# Designing a nanobody against a TIGR02301 family protein

Target, a TIGR02301 family protein or one domain of it: MRYPFLMAGLLLIAAPAQAADDHTRSTYVTIVLQAFAAKVQCPNTDVAYQDLVQRAQQMQLPDGTTEQVRKAIAWMHTGGKMGEKQADDVMAEVAVATQMTDLDQRRLGMSNWCEKQKTSLAGLIRSKGG

Starting nanobody: QVQLVESGGGLVQAGGSLRLSCAASGFVVKYFNVGWYRQAPGKQRELVAAIASGGDTKYGDSVKGRFTISRGNAKNTVYLQMNSLSVEDTAVYYCARLLLSIDDLTSGDELNYWGQGTQVTVSS

Co-folded model of the target and the binder:
Amino acid sequence: MRYPFLMAGLLLIAAPAQAADDHTRSTYVTIVLQAFAAKVQCPNTDVAYQDLVQRAQQMQLPDGTTEQVRKAIAWMHTGGKMGEKQADDVMAEVAVATQMTDLDQRRLGMSNWCEKQKTSLAGLIRSKGG
Amino acid sequence: QVQLVESGGGLVQAGGSLRLSCAASGFVVKYFNVGWYRQAPGKQRELVAAIASGGDTKYGDSVKGRFTISRGNAKNTVYLQMNSLSVEDTAVYYCARLLLSIDDLTSGDELNYWGQGTQVTVSS
Repeated sequence: MRYPFLMAGLLLIAAPAQAADDHTRSTYVTIVLQAFAAKVQCPNTDVAYQDLVQRAQQMQLPDGTTEQVRKAIAWMHTGGKMGEKQADDVMAEVAVATQMTDLDQRRLGMSNWCEKQKTSLAGLIRSKGG
Repeated sequence: QVQLVESGGGLVQAGGSLRLSCAASGFVVKYFNVGWYRQAPGKQRELVAAIASGGDTKYGDSVKGRFTISRGNAKNTVYLQMNSLSVEDTAVYYCARLLLSIDDLTSGDELNYWGQGTQVTVSS
């Protein structure tokens, strides 16, 4: 009965759940994509960019992840005219997020989808003005 | 926004060949599933060919060995090469950006993004 065994058998188990979540970046990509989609497609809506940066930090994503994802989204959605192509795994995550968002918008309708984002993206989008 | 524009349809004699093009905008074809469907008068729309983002392909049983789907990533275009055409290939051909895996194309096709279609007519 050694202390190392107790630490290893602390339940063993092990890996901290948040460190083992291999969906963390793909979840963040979806958040960023939906925030920018709301800015473009919903009335009177802007992105709280610094709050997106803070969210990436809270999710323990590398510094610069927000800018990387923004460039990838712009590149994907303009056919390469804007933004900057990122590594294929990031681009694939952007594509998945794009399809999920397209599906949600078509199932809910744009008006209902925009209302949903006010709750689901609270603190990450805001009214433009007034 | 997402737009798909088919071209290359027309009249062709049986035994001939034709190449269809689907020019895409608003997305990059390399990262999405894209397919060709066709609909003859009085028939249901049917899968002709699909290509997944990873490059895997799927073909309808009636076109295997005769048709080839491919991507021109530099031109953001998807192609359908049709060889050994017969009268049974006469249909309107539609390009689609698919929202489902190419392994599960039996549902949700009304949710796809569709092009306007291009007519292919095969004469005997």

The site of interest is mostly helical. It offers hydrophobic target residues such as Trp75, Met76, Met91, Ala95 and Leu103, alongside polar Gln99 and charged Asp88, Asp102 and Arg106. Loops contribute Gly79 and Lys85.

All structures and binding effects here come from computation, not measurement. Each candidate mutates the template, the best binder so far. Numbering is sequential along each chain and follows no antibody scheme.

## 1. Phe32Asp/Leu99Ile/Tyr113Ile

Problem: Does Phe32Asp/Leu99Ile/Tyr113Ile make the nanobody bind better?

Solution: No, it is predicted to bind worse. The binder loses aromatic rings in its CDR1 and CDR3 loops and gains a negative charge. Neither the starting design nor this candidate has a reliable placement on the target, so contacts cannot explain the loss.

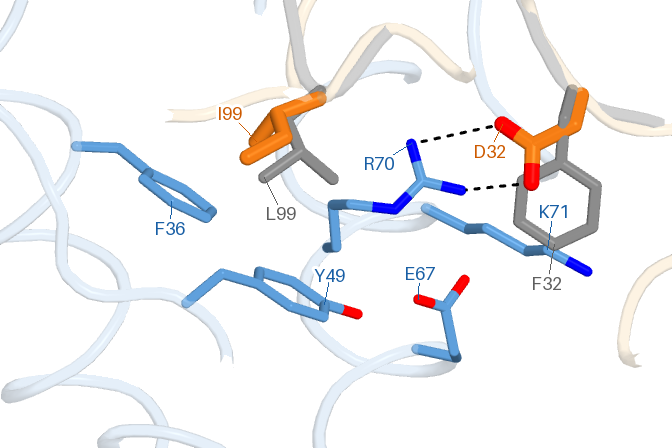
Phe32Asp/Leu99Ile near target Phe36, Tyr49 and Arg70, with the template overlaid on the new pose, old side chains gray, new ones orange and target residues blue. Throughout, dashed lines are the polar contacts of just the one model drawn; the text goes by what most predictions agree on, which may be fewer bonds.

## 2. Gly26Lys/Asn112Asp/Tyr113Glu

Problem: How does Gly26Lys/Asn112Asp/Tyr113Glu affect recognition of the target?

Solution: Predicted recognition suffers. CDR1 trades a flexible glycine for a positive charge, and CDR3 gains two acids. The pose stays uncertain, and no single mutation can be blamed.

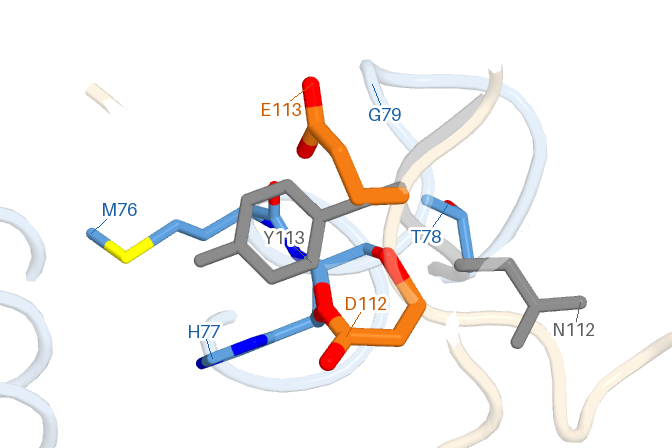
Asn112Asp/Tyr113Glu near target Met76, His77, Thr78 and Gly79, with the template overlaid on the new pose.

## 3. Leu98Trp

Problem: Does Leu98Trp tighten or loosen the modelled complex?

Solution: It loosens the modelled complex. A bulky indole may fit this CDR3 position less well than leucine, but there are no dependable contacts to confirm that.

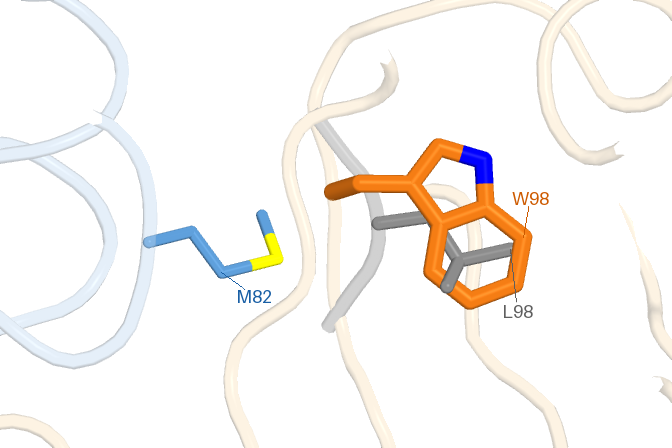
Leu98Trp near target Met82, with the template overlaid on the new pose.

## 4. Asn33Thr/Tyr113Phe

Problem: Will Asn33Thr/Tyr113Phe let the binder engage the target more strongly?

Solution: No, weaker engagement is predicted. CDR1 exchanges an amide for a branched alcohol, while the CDR3 ring loses its hydroxyl. The binding mode remains unresolved, and this candidate alone cannot separate the two effects.

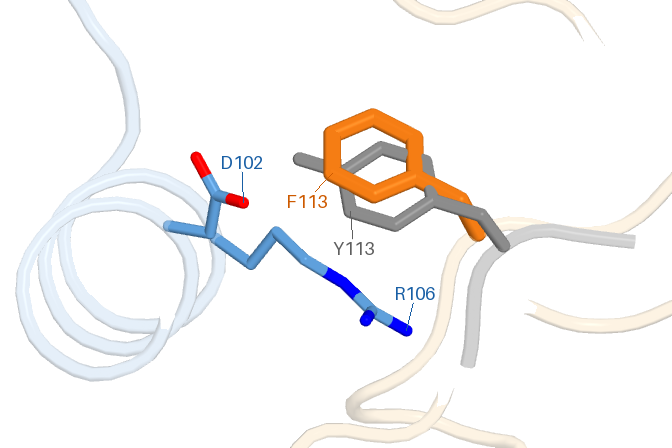
Tyr113Phe beside target Asp102 and Arg106.

## 5. Phe32Trp

Problem: Is there any binding penalty from Phe32Trp?

Solution: Yes, a predicted penalty. This CDR1 position stays aromatic but grows, which suggests that ring size or shape matters, although the pose is too uncertain to show why.

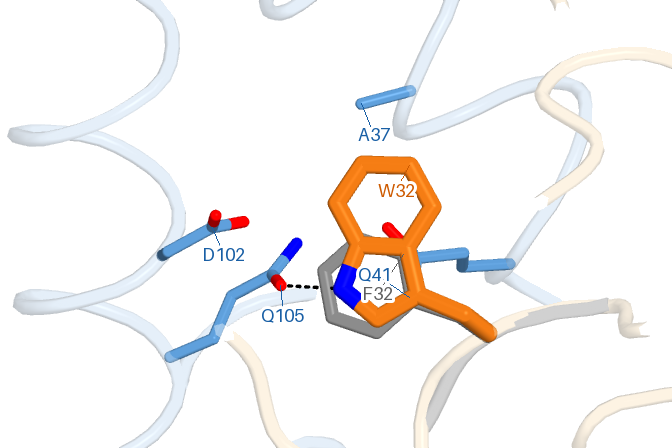
Phe32Trp near target Ala37, Gln41, Asp102 and Gln105, with the template overlaid on the new pose.

## 6. Tyr31Trp/Arg97Lys/Leu99Ile

Problem: What is the impact of Tyr31Trp/Arg97Lys/Leu99Ile on binding strength?

Solution: Computed binding strength decreases. The CDR1 ring enlarges, while the two CDR3 residues change shape but remain positive and hydrophobic, respectively. Without a trustworthy pose, the cause stays open.

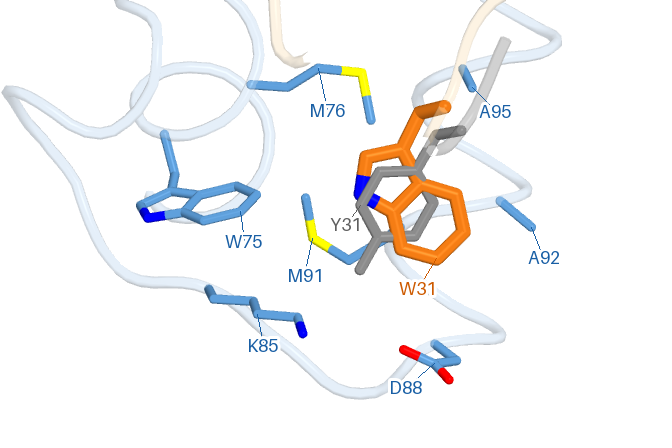
Tyr31Trp among target residues including Trp75, Met76, Asp88 and Met91.

## 7. Val28Ile/Ser53Arg/Gly108Ala

Problem: Does Val28Ile/Ser53Arg/Gly108Ala make the nanobody bind better?

Solution: No, predicted binding stays about the same. CDR1 and CDR3 each gain one carbon, and CDR2 gains a long, positive side chain, without settling the binder's placement. The starting design remains the template.

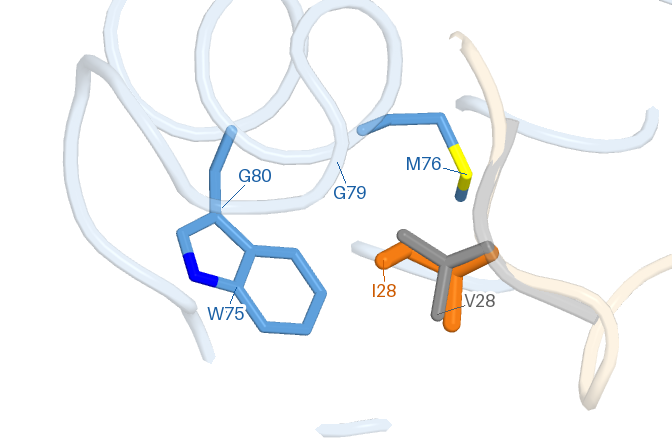
Val28Ile near target Trp75, Met76, Gly79 and Gly80.

## 8. Tyr113Phe

Problem: What does Tyr113Phe alone do to recognition?

Solution: Predicted recognition improves, and this candidate becomes the template. A credible pose now emerges, with Phe113 of the binder's CDR3 resting against target Asp102 and Arg106. A ring without a hydroxyl may be easier to bury there. Candidate 4 contains the same mutation, so its loss points to Asn33Thr, at least in that pairing.

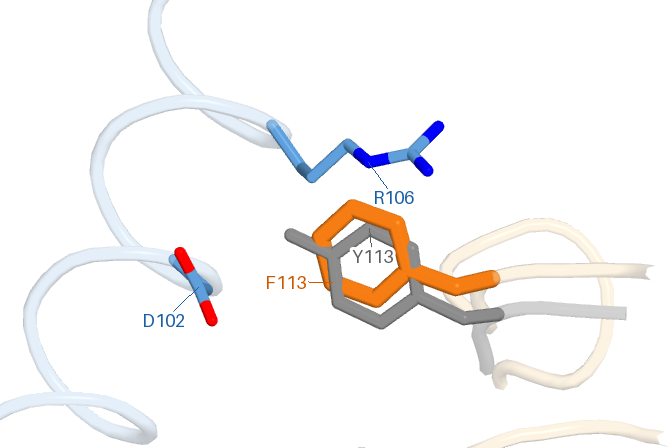
Tyr113Phe beside target Asp102 and Arg106.

## 9. Leu111Trp

Problem: Does Leu111Trp tighten or loosen the modelled complex?

Solution: Neither; predicted binding is essentially unchanged, and the template stays. In CDR3, Leu111 only grazes target Leu103, Arg106 and Arg107. Tryptophan packs against all three and adds a backbone hydrogen bond to Arg106, so more contact does not necessarily mean a better design.

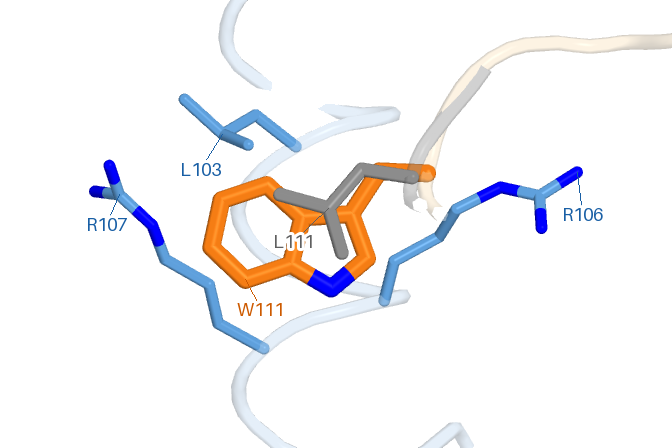
Leu111Trp beside target Leu103, Arg106 and Arg107.

## 10. Phe32Asn

Problem: Will Phe32Asn let the binder engage more strongly?

Solution: No, far weaker engagement is predicted. The template's Phe32 lies against target Met76, Ala95, Thr98 and Gln99. With small, polar asparagine, the binder no longer has a dependable pose. The phenyl ring probably anchors CDR1 on this partly hydrophobic patch, and the earlier tryptophan result suggests that extra bulk is no substitute for fit.

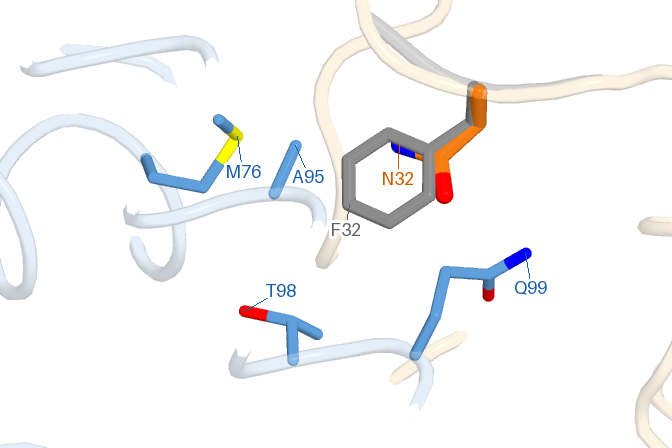
Phe32Asn overlaid on the template's pose, near target Met76, Ala95, Thr98 and Gln99.

## 11. Lys30Tyr

Problem: Does Lys30Tyr carry a binding penalty?

Solution: None is predicted, and no bonus either, so lysine stays. In CDR1, Lys30 forms a salt bridge with target Asp88 but also sits near the positive target Lys85. Tyrosine makes no lasting contact. Losing an attraction and a repulsion together may roughly cancel out.

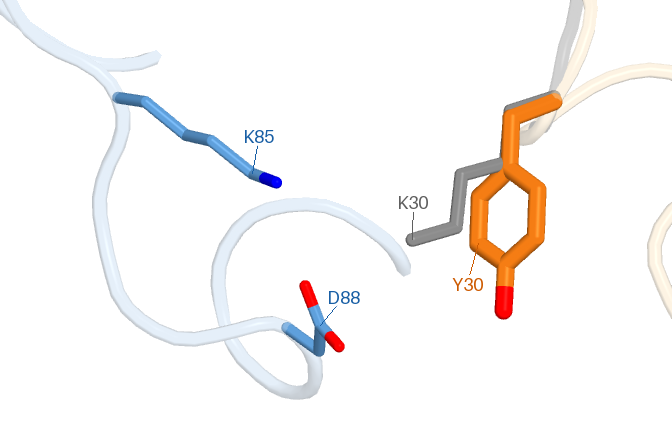
Lys30Tyr near target Lys85 and Asp88.

## 12. Ser53Arg/Leu111Asp/Asn112His

Problem: How does Ser53Arg/Leu111Asp/Asn112His change binding strength?

Solution: Computed binding strength increases, and all three mutations enter the template. Where leucine makes only light contact, binder Asp111 packs against target Arg106 and forms both a salt bridge and a backbone hydrogen bond with it. Binder His112 keeps asparagine's backbone hydrogen bond to that arginine. In CDR2, Arg53 brushes target Ala92 and Val96, whereas serine has no stable contact. The new charge pair plausibly explains the gain, but no candidate isolates it.

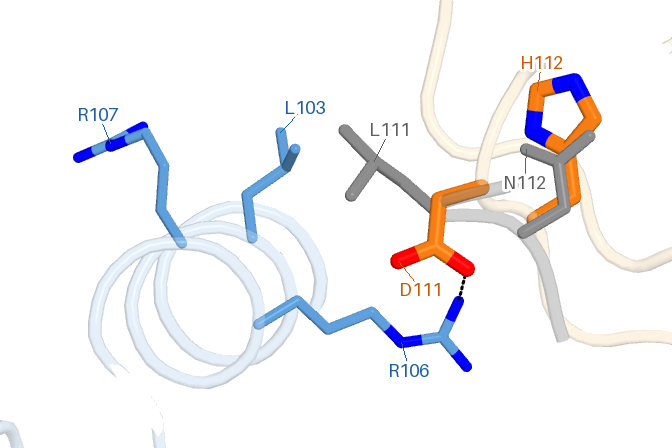
Leu111Asp/Asn112His beside target Leu103, Arg106 and Arg107.

## 13. Gly26Ala/Phe113Ile

Problem: Does Gly26Ala/Phe113Ile make the nanobody bind better?

Solution: No, it is predicted to bind far worse. Binder position 26 skims target Met76 and His77 either way, while Ile113 keeps the ring's packing on target Asp102 but not on Arg106.

Other contacts shift too. Binder Lys30 and Tyr31 lose their salt bridge and hydrogen bond to target Asp88, and binder Asp111 loses its salt bridge to Arg106. In exchange, Asp111 packs against target Leu103, and binder Val28 gains packing on target Gly79 and a backbone hydrogen bond with Met76. The binder seems to sit differently, and either mutation could be responsible.

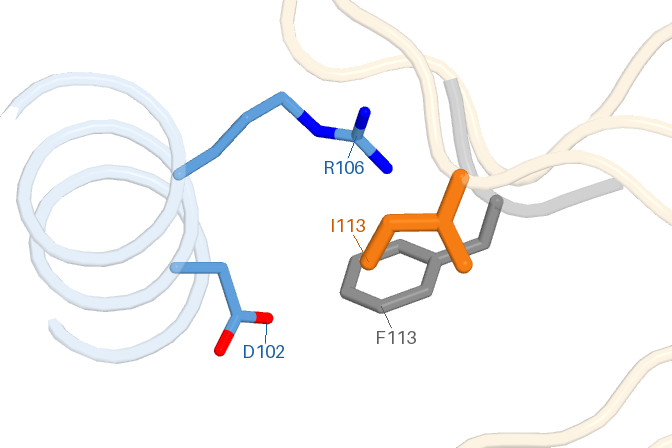
Phe113Ile beside target Asp102 and Arg106.

## 14. Phe113Tyr

Problem: How does Phe113Tyr affect recognition?

Solution: Predicted recognition suffers, so phenylalanine stays. Both rings pack against target Asp102 and Arg106, and tyrosine adds a hydrogen bond to Asp102. That bond may not repay the cost of stripping water from the hydroxyl and the carboxylate. The result agrees with candidate 8, now in a different background.

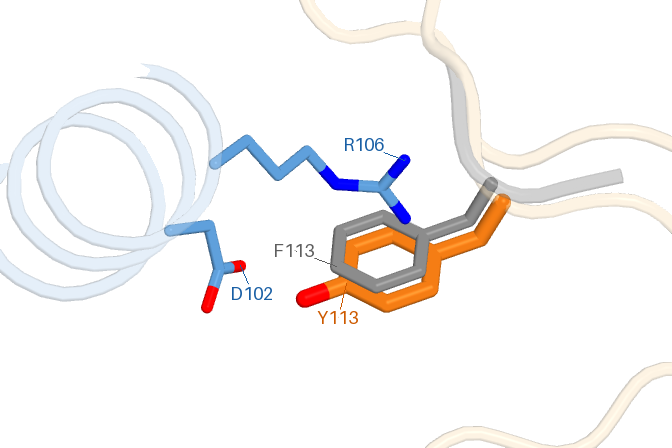
Phe113Tyr beside target Asp102 and Arg106.

## 15. Leu100Lys/Glu110Asp

Problem: Does Leu100Lys/Glu110Asp tighten or loosen the modelled complex?

Solution: It tightens the modelled complex, and both CDR3 mutations are kept. Binder Leu100 has no persistent target contact, and lysine only just reaches target Gln99. Neither acid at position 110 holds a contact. These contacts do not explain the gain; an effect on loop shape or overall charge is possible.

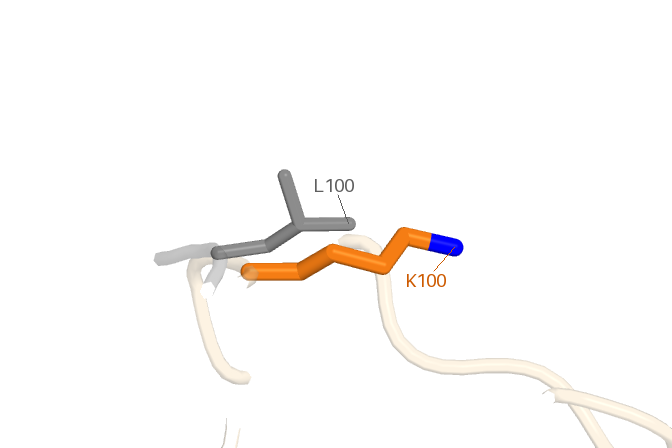
Leu100Lys, with no target residue near enough to be drawn.

## The resulting design

Candidate 15 is the best overall: QVQLVESGGGLVQAGGSLRLSCAASGFVVKYFNVGWYRQAPGKQRELVAAIARGGDTKYGDSVKGRFTISRGNAKNTVYLQMNSLSVEDTAVYYCARLLKSIDDLTSGDDDHFWGQGTQVTVSS

It carries Ser53Arg/Leu100Lys/Glu110Asp/Leu111Asp/Asn112His/Tyr113Phe and is predicted to bind far better than the starting nanobody, with moderate confidence in the modelled interface.

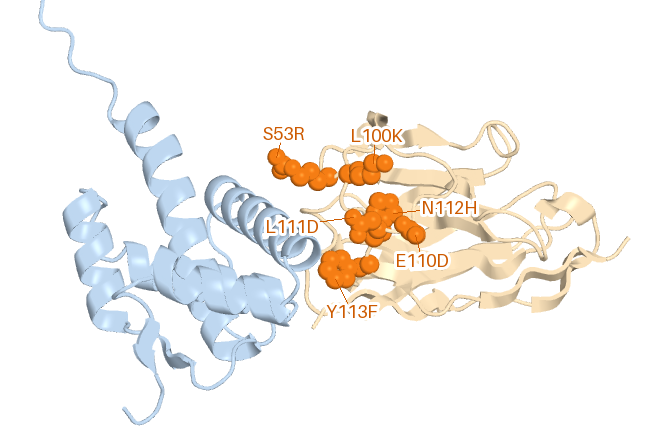
The whole final complex, with the target pale blue, the binder pale orange and side chains that differ from the start as orange spheres.

## What this target wants from a binder

The predictions favor hydrophobic packing from CDR1, edged with polar bonds. Binder Val28 covers target Trp75 and Met76. Binder Tyr31 lies against Met76 and Met91 and hydrogen-bonds to Asp88, while binder Phe32 meets Met76, Ala95 and Thr98. Phenylalanine is preferred at position 32 over both asparagine and tryptophan. The binder's Lys30 pairs with target Asp88 but appears replaceable.

In CDR3, the favored design complements the target's polar and charged residues. Binder Arg97 forms a salt bridge with target Asp102 and, like binder Leu98 through a backbone bond, hydrogen-bonds to Gln99. Binder Leu99 packs against Gln99, Leu103 and Arg106. Target Arg106 also takes a salt bridge from binder Asp111 and a backbone hydrogen bond from His112, though these two mutations are supported only as part of a group. Binder position 113 favors a plain phenyl ring, which in the final model packs against Asp102 alone.

The predictions argue against a hydroxyl on that ring, tryptophan at binder position 98 and probably threonine at 33. They give no reward for extra bulk at 111, where an acid facing target Arg106 looks the more promising choice.